The target is the bacterial NADH-quinone oxidoreductase subunit C.

Target sequence: MTEEKKRPEEHSASLANQMPEDPRLTEAKRYCEEIVTLLKETFGETVIVDASVQKNMYYAPMLTVQSEKIADVARFLRDDPRTRFDFLNDLHGIDMKETLDVFYFLQSFTTGRFLALKVRAHRDAPHVPSVTSVWPTADWQEREAYDLLGIIFDGHPNLKRILLPEDWEGHPLRKDYVQYDEGV

Starting minibinder sequence: DARREFIRKFISVLREFHDDYDESYEKKEKLKSELKNLKKEYYEKFNSDELVIILDNFLDKIELIARIFKDS

Predicted complex (target, then binder):
Amino acid sequence: MTEEKKRPEEHSASLANQMPEDPRLTEAKRYCEEIVTLLKETFGETVIVDASVQKNMYYAPMLTVQSEKIADVARFLRDDPRTRFDFLNDLHGIDMKETLDVFYFLQSFTTGRFLALKVRAHRDAPHVPSVTSVWPTADWQEREAYDLLGIIFDGHPNLKRILLPEDWEGHPLRKDYVQYDEGV
Amino acid sequence: DARREFIRKFISVLREFHDDYDESYEKKEKLKSELKNLKKEYYEKFNSDELVIILDNFLDKIELIARIFKDS
Repeated sequence: MTEEKKRPEEHSASLANQMPEDPRLTEAKRYCEEIVTLLKETFGETVIVDASVQKNMYYAPMLTVQSEKIADVARFLRDDPRTRFDFLNDLHGIDMKETLDVFYFLQSFTTGRFLALKVRAHRDAPHVPSVTSVWPTADWQEREAYDLLGIIFDGHPNLKRILLPEDWEGHPLRKDYVQYDEGV
Repeated sequence: DARREFIRKFISVLREFHDDYDESYEKKEKLKSELKNLKKEYYEKFNSDELVIILDNFLDKIELIARIFKDS
């Protein structure tokens, strides 16, 4: 029986596992670990619930933060010279069924870095500390999330509807929302 | 009234977009086009920029929102 001279049956899937990691991903993971370590040293081990790297978002770390700490974490990330996240690119509410989540996309013009933060709020008590005291542009974006999802931003200076009339019933981006004319 | 009916159309488009994040590129582009048309209709009908700012920000967010779901 003639033995094959070819290498083992490790084809496309195994080749992907054996290839050198993209240097951008390697650096992104190193940066993610650096920020996670910094935040845990500053706010304790439980402040970071989860961490990953988001290739589709400029290789930014995505950090799920203990929701009660988000305003303090945000202020630290804005002010600390190692982070200097001085620009809130986006703030958006999302209904994930089990939770109502708030997503924050940050940018530093000083370091050139991007960072994504996420907090999870309970559907029945959807309170998240406001970050309007950190980035003033959060004002209308928190109002948008309140209006459409019913997330309450504690400490917001004027949390009221921005899209819907004040007498509108409910929060239309919730997955269990029913339009008025269909009745429930 | 005409304003509430416009808002119902807008909500319907937003809900479709948020419910179907892993949709094909064609459907996403159709939803973006619908939002742009609603923005134009609103401005022409009500001569007001109050919703225009919100609609512009939703249009800017569409790709970011889609990335969140692609990675989950």

All structures here are computer models, and every effect on binding is predicted from them rather than measured.

## Variant 1: F58L

The starting design is our first baseline. F58L shrinks a residue on the binder's helix 3 whose ring lies against the target's H92, E144 and L148. In comparison to the baseline, the binder carrying F58L shows essentially no change in predicted affinity.

L58 keeps only the contact with E144, so the ring's extra reach seems to add little in this setting. The baseline keeps F58.

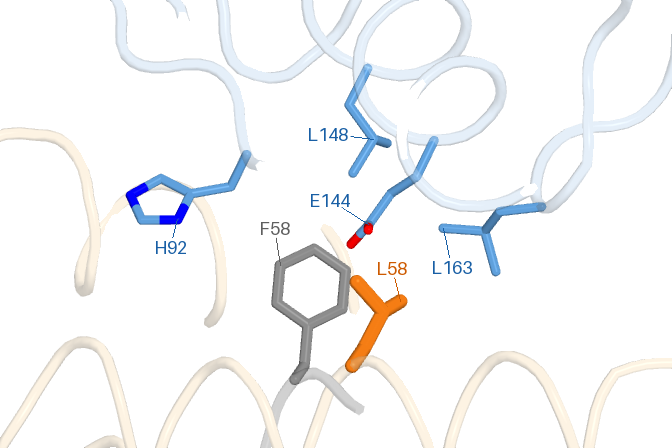
F58L beside the target's H92, E144, L148 and L163, with the old side chain gray, the new one orange and target residues blue. In every panel, a dashed line is a polar contact in that particular model; only those that persist from model to model count as bonds in the text.

## Variant 2: F58H and I68L

F58H puts a polar ring at the same site, while I68L alters a helix 3 residue that touches the target's I94 and F103. By prediction, this variant may well bind as tightly as the baseline.

H58 hydrogen-bonds to the target's E144 but leaves H92 and L148, and L68 trades the target's I94 for M57. Gains and losses plausibly cancel. Neither edit is kept.

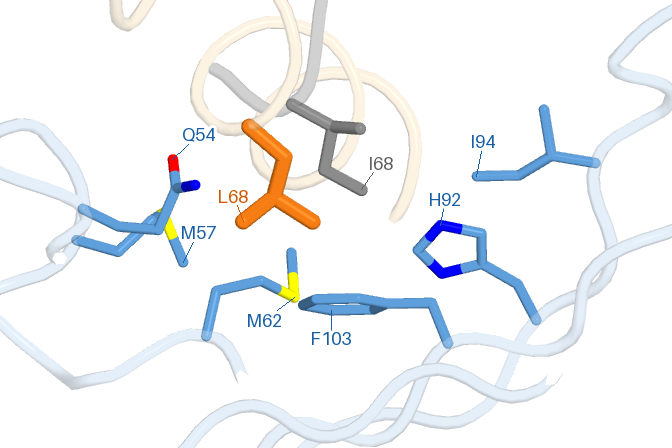
I68L among the target's M57, M62, I94 and F103.

## Variant 3: N57H and R67M

Both edits lie on helix 3. N57 rests against the target's W140, and R67 touches the target's N56 and hydrogen-bonds to its backbone. With N57H and R67M, predicted binding goes up.

H57 still meets W140, while M67 only grazes the target's N56 and M57. A histidine ring may suit the flat tryptophan better than an amide does, but the contacts offer no clear explanation, and neither edit is tested alone. Both enter the baseline.

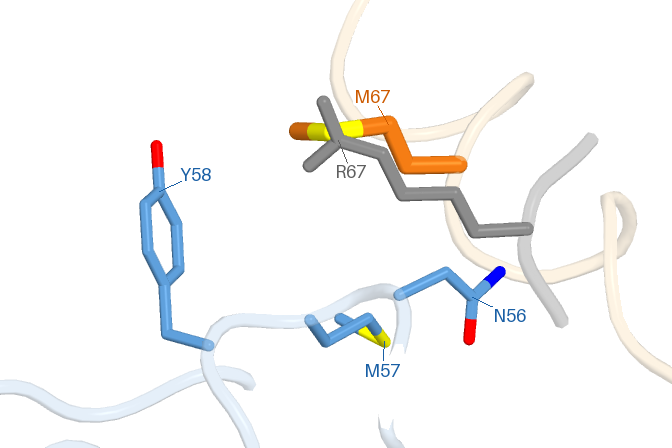
R67M next to the target's N56, M57 and Y58.

## Variant 4: M67Q

The binder is changed by M67Q, which puts an amide where methionine skims the target's N56 and M57. What follows for predicted binding is no net effect.

Q67 settles against N56, and elsewhere the binder's H57 gains a hydrogen bond to the target's E144. Closer contact with the N56 loop appears to be worth little here. M67 stays.

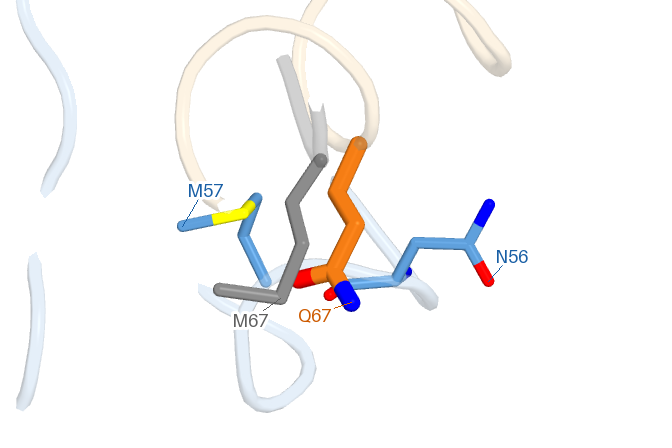
M67Q with the target's N56 and M57.

## Variant 5: H18A

H18A removes a ring from helix 1 that hydrogen-bonds to the target's H92 and leans on L173. Compared with the baseline, the binder carrying H18A shows a gain in predicted affinity.

A18 makes a backbone hydrogen bond with the target's K175. The binder's L14, Y21 and I53 now reach the target's L173, I94 and W140, respectively, although its K61 loses polar links to D90, L91 and H92. Removing bulk probably lets the helices seat better on hydrophobic surface. H18A is carried forward.

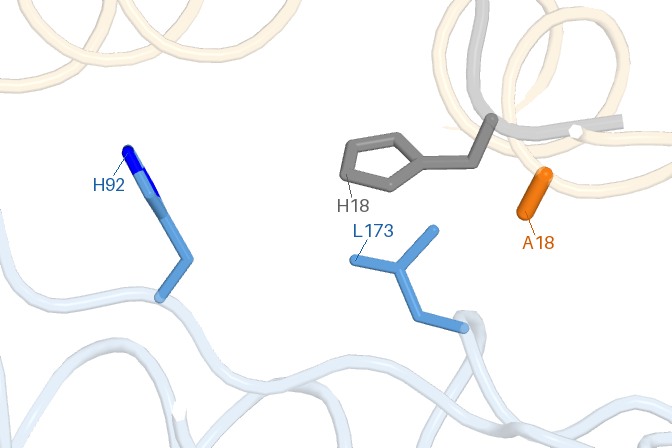
H18A near the target's H92 and L173.

## Variant 6: R8V and L64V

R8V replaces a helix 1 arginine that brushes the target's W168, Q179, D181 and V184. L64V shortens a helix 3 leucine lying against the target's D90. This variant is expected to bind far less tightly than the baseline.

V8 makes only faint contact with W168, and V64 touches the target's H92 instead of D90. The cost could come from removing positive charge near an acidic stretch, from the shorter reach at position 64, or from both. The baseline stands.

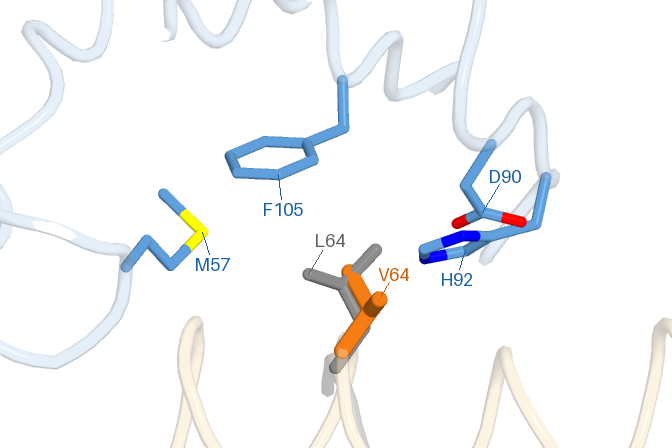
L64V with the target's M57, D90, H92 and F105.

## Variant 7: I11V and D49P

I11V trims a helix 1 residue nestled among the target's L164, W168 and P172. D49P alters a binder loop residue with no lasting target contact. With the pair, modelled binding goes down.

V11 holds W168 and P172 but no longer reaches L164, and P49 stays off the interface. Valine may underfill this hydrophobic patch, though proline could also disturb the loop leading into helix 3. Both edits are dropped.

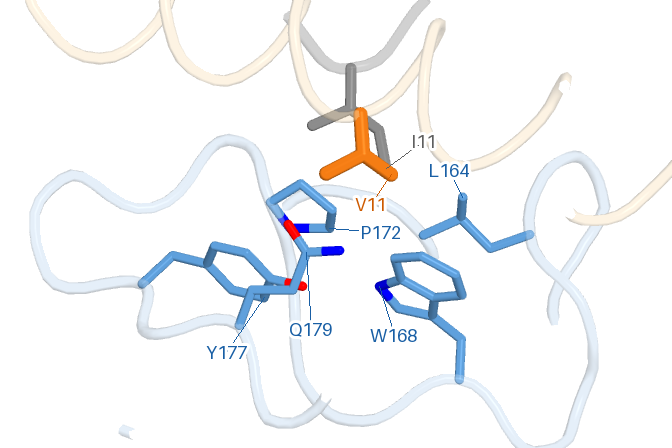
I11V among the target's L164, W168 and P172.

## Variant 8: I54T

The binder is changed by I54T, at a helix 3 position that contacts the target's I162. What follows for predicted binding is severe impairment.

T54 touches both I162 and L163, but it brings a hydroxyl to hydrophobic side chains that cannot replace its hydrogen bonds with water. That mismatch is a likely cause, and the binder's A18 and H57 also lose hydrogen bonds to the target. Touching more residues need not mean fitting better. I54 stays.

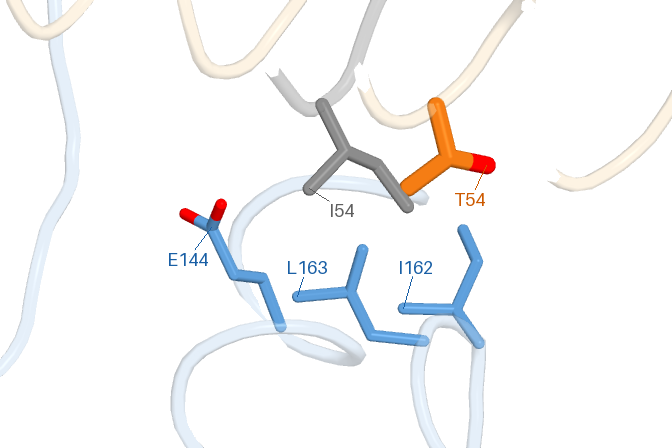
I54T beside the target's E144, I162 and L163.

## Variant 9: F58L

F58L returns on the current baseline, where the binder's F58 spans the target's E144, L148 and L173. Against this baseline, the binder carrying F58L shows a loss of predicted affinity.

L58 retains E144 and L148 but misses L173, and the binder's Y21 and I65 come away from the target's I94. In variant 1, where this edit is neutral, F58 has no L173 contact to lose. The ring's value thus seems to depend on how the rest of the binder sits. F58 is retained.

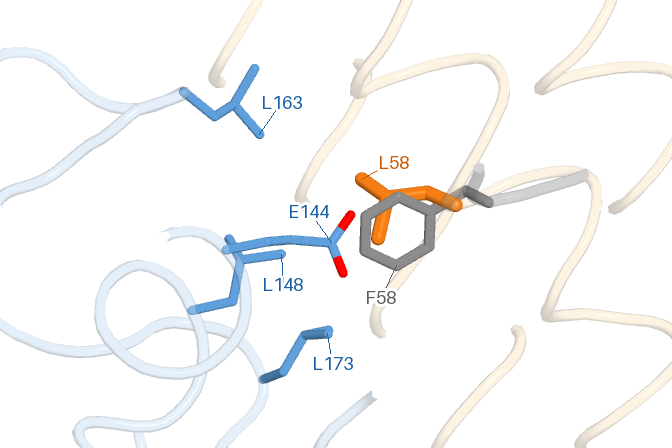
F58L with the target's E144, L148, L163 and L173.

## Variant 10: K61T and I68Y

On helix 3, K61T shortens a lysine touching the target's H92, and I68Y enlarges a residue touching the target's M57, M62 and F103. With the edits taken together, the variant is predicted to bind more tightly than the baseline.

T61 keeps H92 and hydrogen-bonds to the target's D90, as the binder's H57 now does too. Y68 lies across the target's Q54, M62 and F103. A compact polar network and a broader aromatic surface may each help, but their shares cannot be separated. Both edits join the baseline.

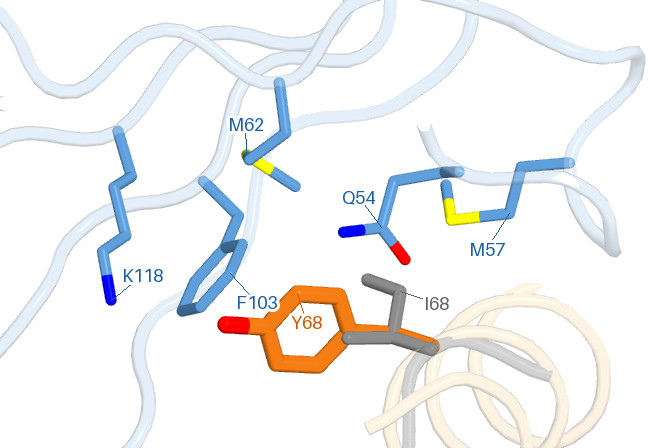
I68Y among the target's Q54, M57, M62 and F103.

## Variant 11: I11V and D60N

I11V again shortens the side chain that meets the target's L164, W168 and P172. D60N neutralizes a helix 3 residue with no regular partner on the target. With these edits, computed binding falls.

V11 again loses L164, while N60 only skirts the target's N89 and D90. The same loss alongside a different second edit points toward valine as the cause, without proving it. Neither edit is adopted.

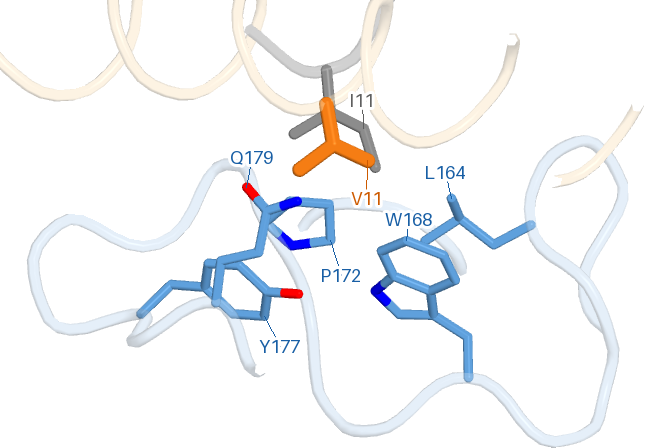
I11V beside the target's L164, W168, P172 and Y177.

## Variant 12: D22E and Y68M

The binder is changed by D22E, at a helix 2 site that does not engage the target, and by Y68M, where the ring covers the target's Q54, M62 and F103. The predicted result is no net effect on binding.

E22 remains uninvolved. M68 keeps M62 and F103 and exchanges Q54 for M57, suggesting that a long, flexible hydrophobic side chain can stand in for the ring. The baseline is unchanged.

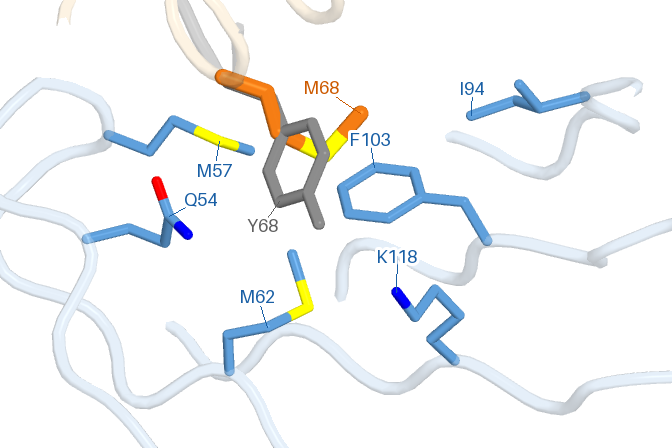
Y68M with the target's Q54, M57, M62 and F103.

## Variant 13: R8T and L14Y

R8T and L14Y alter lightly engaged helix 1 residues: R8 brushes the target's W168, D181 and E182, and L14 the target's L148 and L173. In comparison to the baseline, this binder shows a large loss of predicted affinity.

T8 no longer approaches the acidic pair. Y14 presses on L173, while the binder's I11 slips off the target's L164. Lost charge attraction and crowding by tyrosine are both plausible causes. Both edits are set aside.

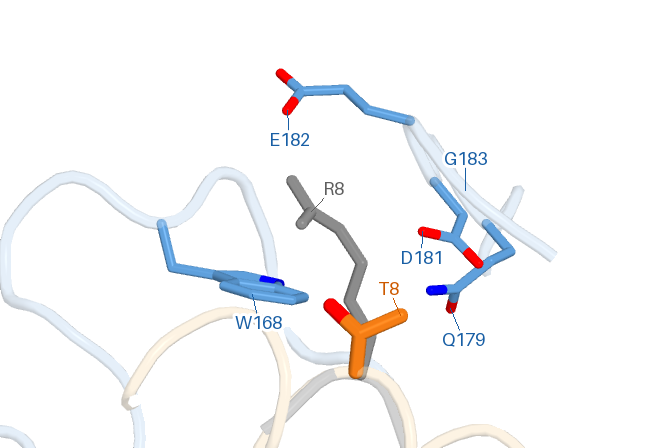
R8T near the target's W168, Q179, D181 and E182.

## Variant 14: T61S

T61S removes a methyl group from the helix 3 threonine that hydrogen-bonds to the target's D90 and touches H92. Taken alone, the edit gives a variant expected to bind about as tightly as the baseline.

S61 preserves both interactions, which suggests that the hydroxyl matters more than the methyl. The baseline keeps T61.

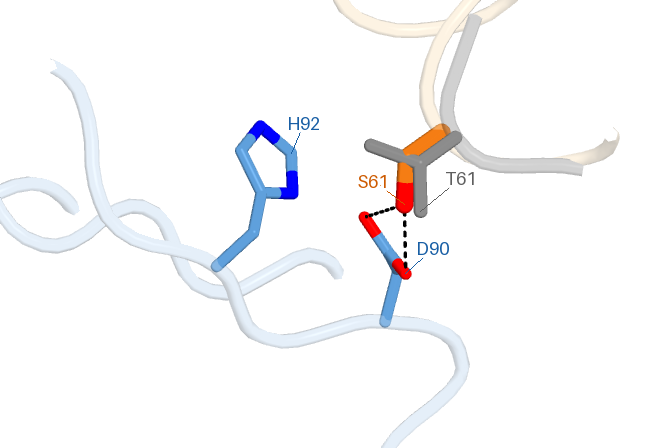
T61S beside the target's D90 and H92.

## Variant 15: I11V and F58L

This variant combines I11V, at the target's L164, W168 and P172, with F58L, at the target's E144, L148 and L173. Predicted binding goes down sharply.

V11 gives up L164 while picking up the target's Q179, and L58 gives up L173. The binder's L14 and A18 move onto L173, but apparently cannot make up for thinner hydrophobic packing on both helices. Neither edit is kept.

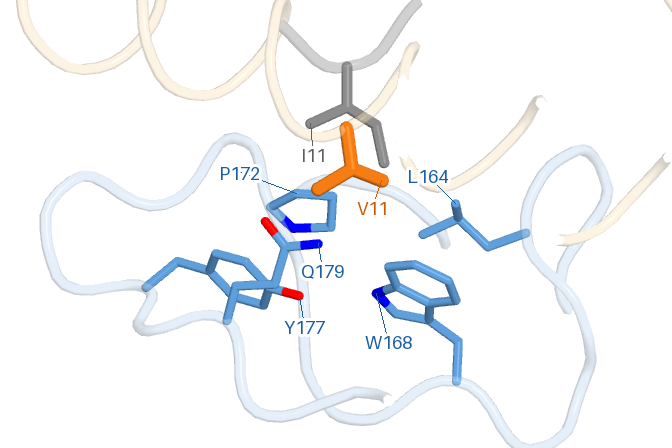
I11V with the target's L164, W168, P172 and Q179.

## Variant 16: R3P and R8E

The binder is changed by R3P and R8E on helix 1, where R3 grazes the target's L163 and R8 lies loosely by the target's W168, D181 and E182. What follows for modelled binding is heavy impairment.

P3 has no stable target contact, and E8 just reaches the target's W168 and Q179. Glutamate may be repelled by the nearby acids, and proline may unsettle the start of the helix. The baseline stays as it is.

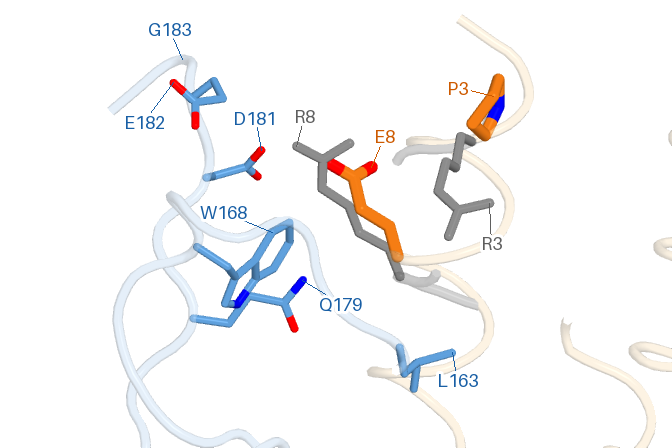
R8E and R3P with the target's L163, W168, D181 and E182.

## What this target wants from a binder

The best design overall is variant 10, which carries H18A, N57H, K61T, R67M and I68Y. It is predicted to bind far better than the starting design, and its interface is modelled with confidence.

Final sequence: DARREFIRKFISVLREFADDYDESYEKKEKLKSELKNLKKEYYEKFNSDELVIILDHFLDTIELIAMYFKDS

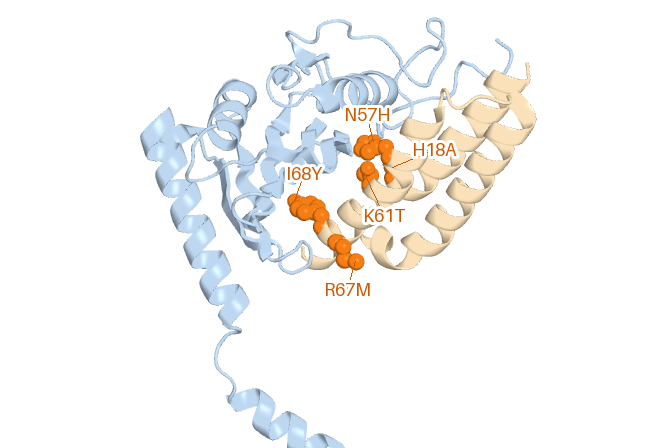
The final complex, with the target pale blue, the binder pale orange and side chains that differ from the start as orange spheres.

The predictions favor full-sized hydrophobic side chains at the center of the interface. The binder's I11 fits against the target's L164, W168 and P172, its I54 against W140, E144 and I162, and its F58 against E144, L148 and L173. Threonine at 54 is costly on its own, as is leucine at 58 once the ring reaches L173. Valine at 11 always accompanies weaker predicted binding, though it is never tested alone.

Beside this core, they favor compact hydrogen-bonding groups: histidine at binder position 57, facing the target's D90, Q141 and E144, and threonine or serine at 61, facing D90. Tyrosine or methionine at 68 suits the target's M62 and F103, alanine is preferred to histidine at 18, and 67 accepts methionine or glutamine.

They also favor keeping the binder's R8 near the target's acidic D181 and E182. Its contacts are faint, yet every variant that replaces it is predicted to bind far more weakly. Each of those also carries L64V, L14Y or R3P, so the role of the charge remains an inference, and those companion edits are best avoided too.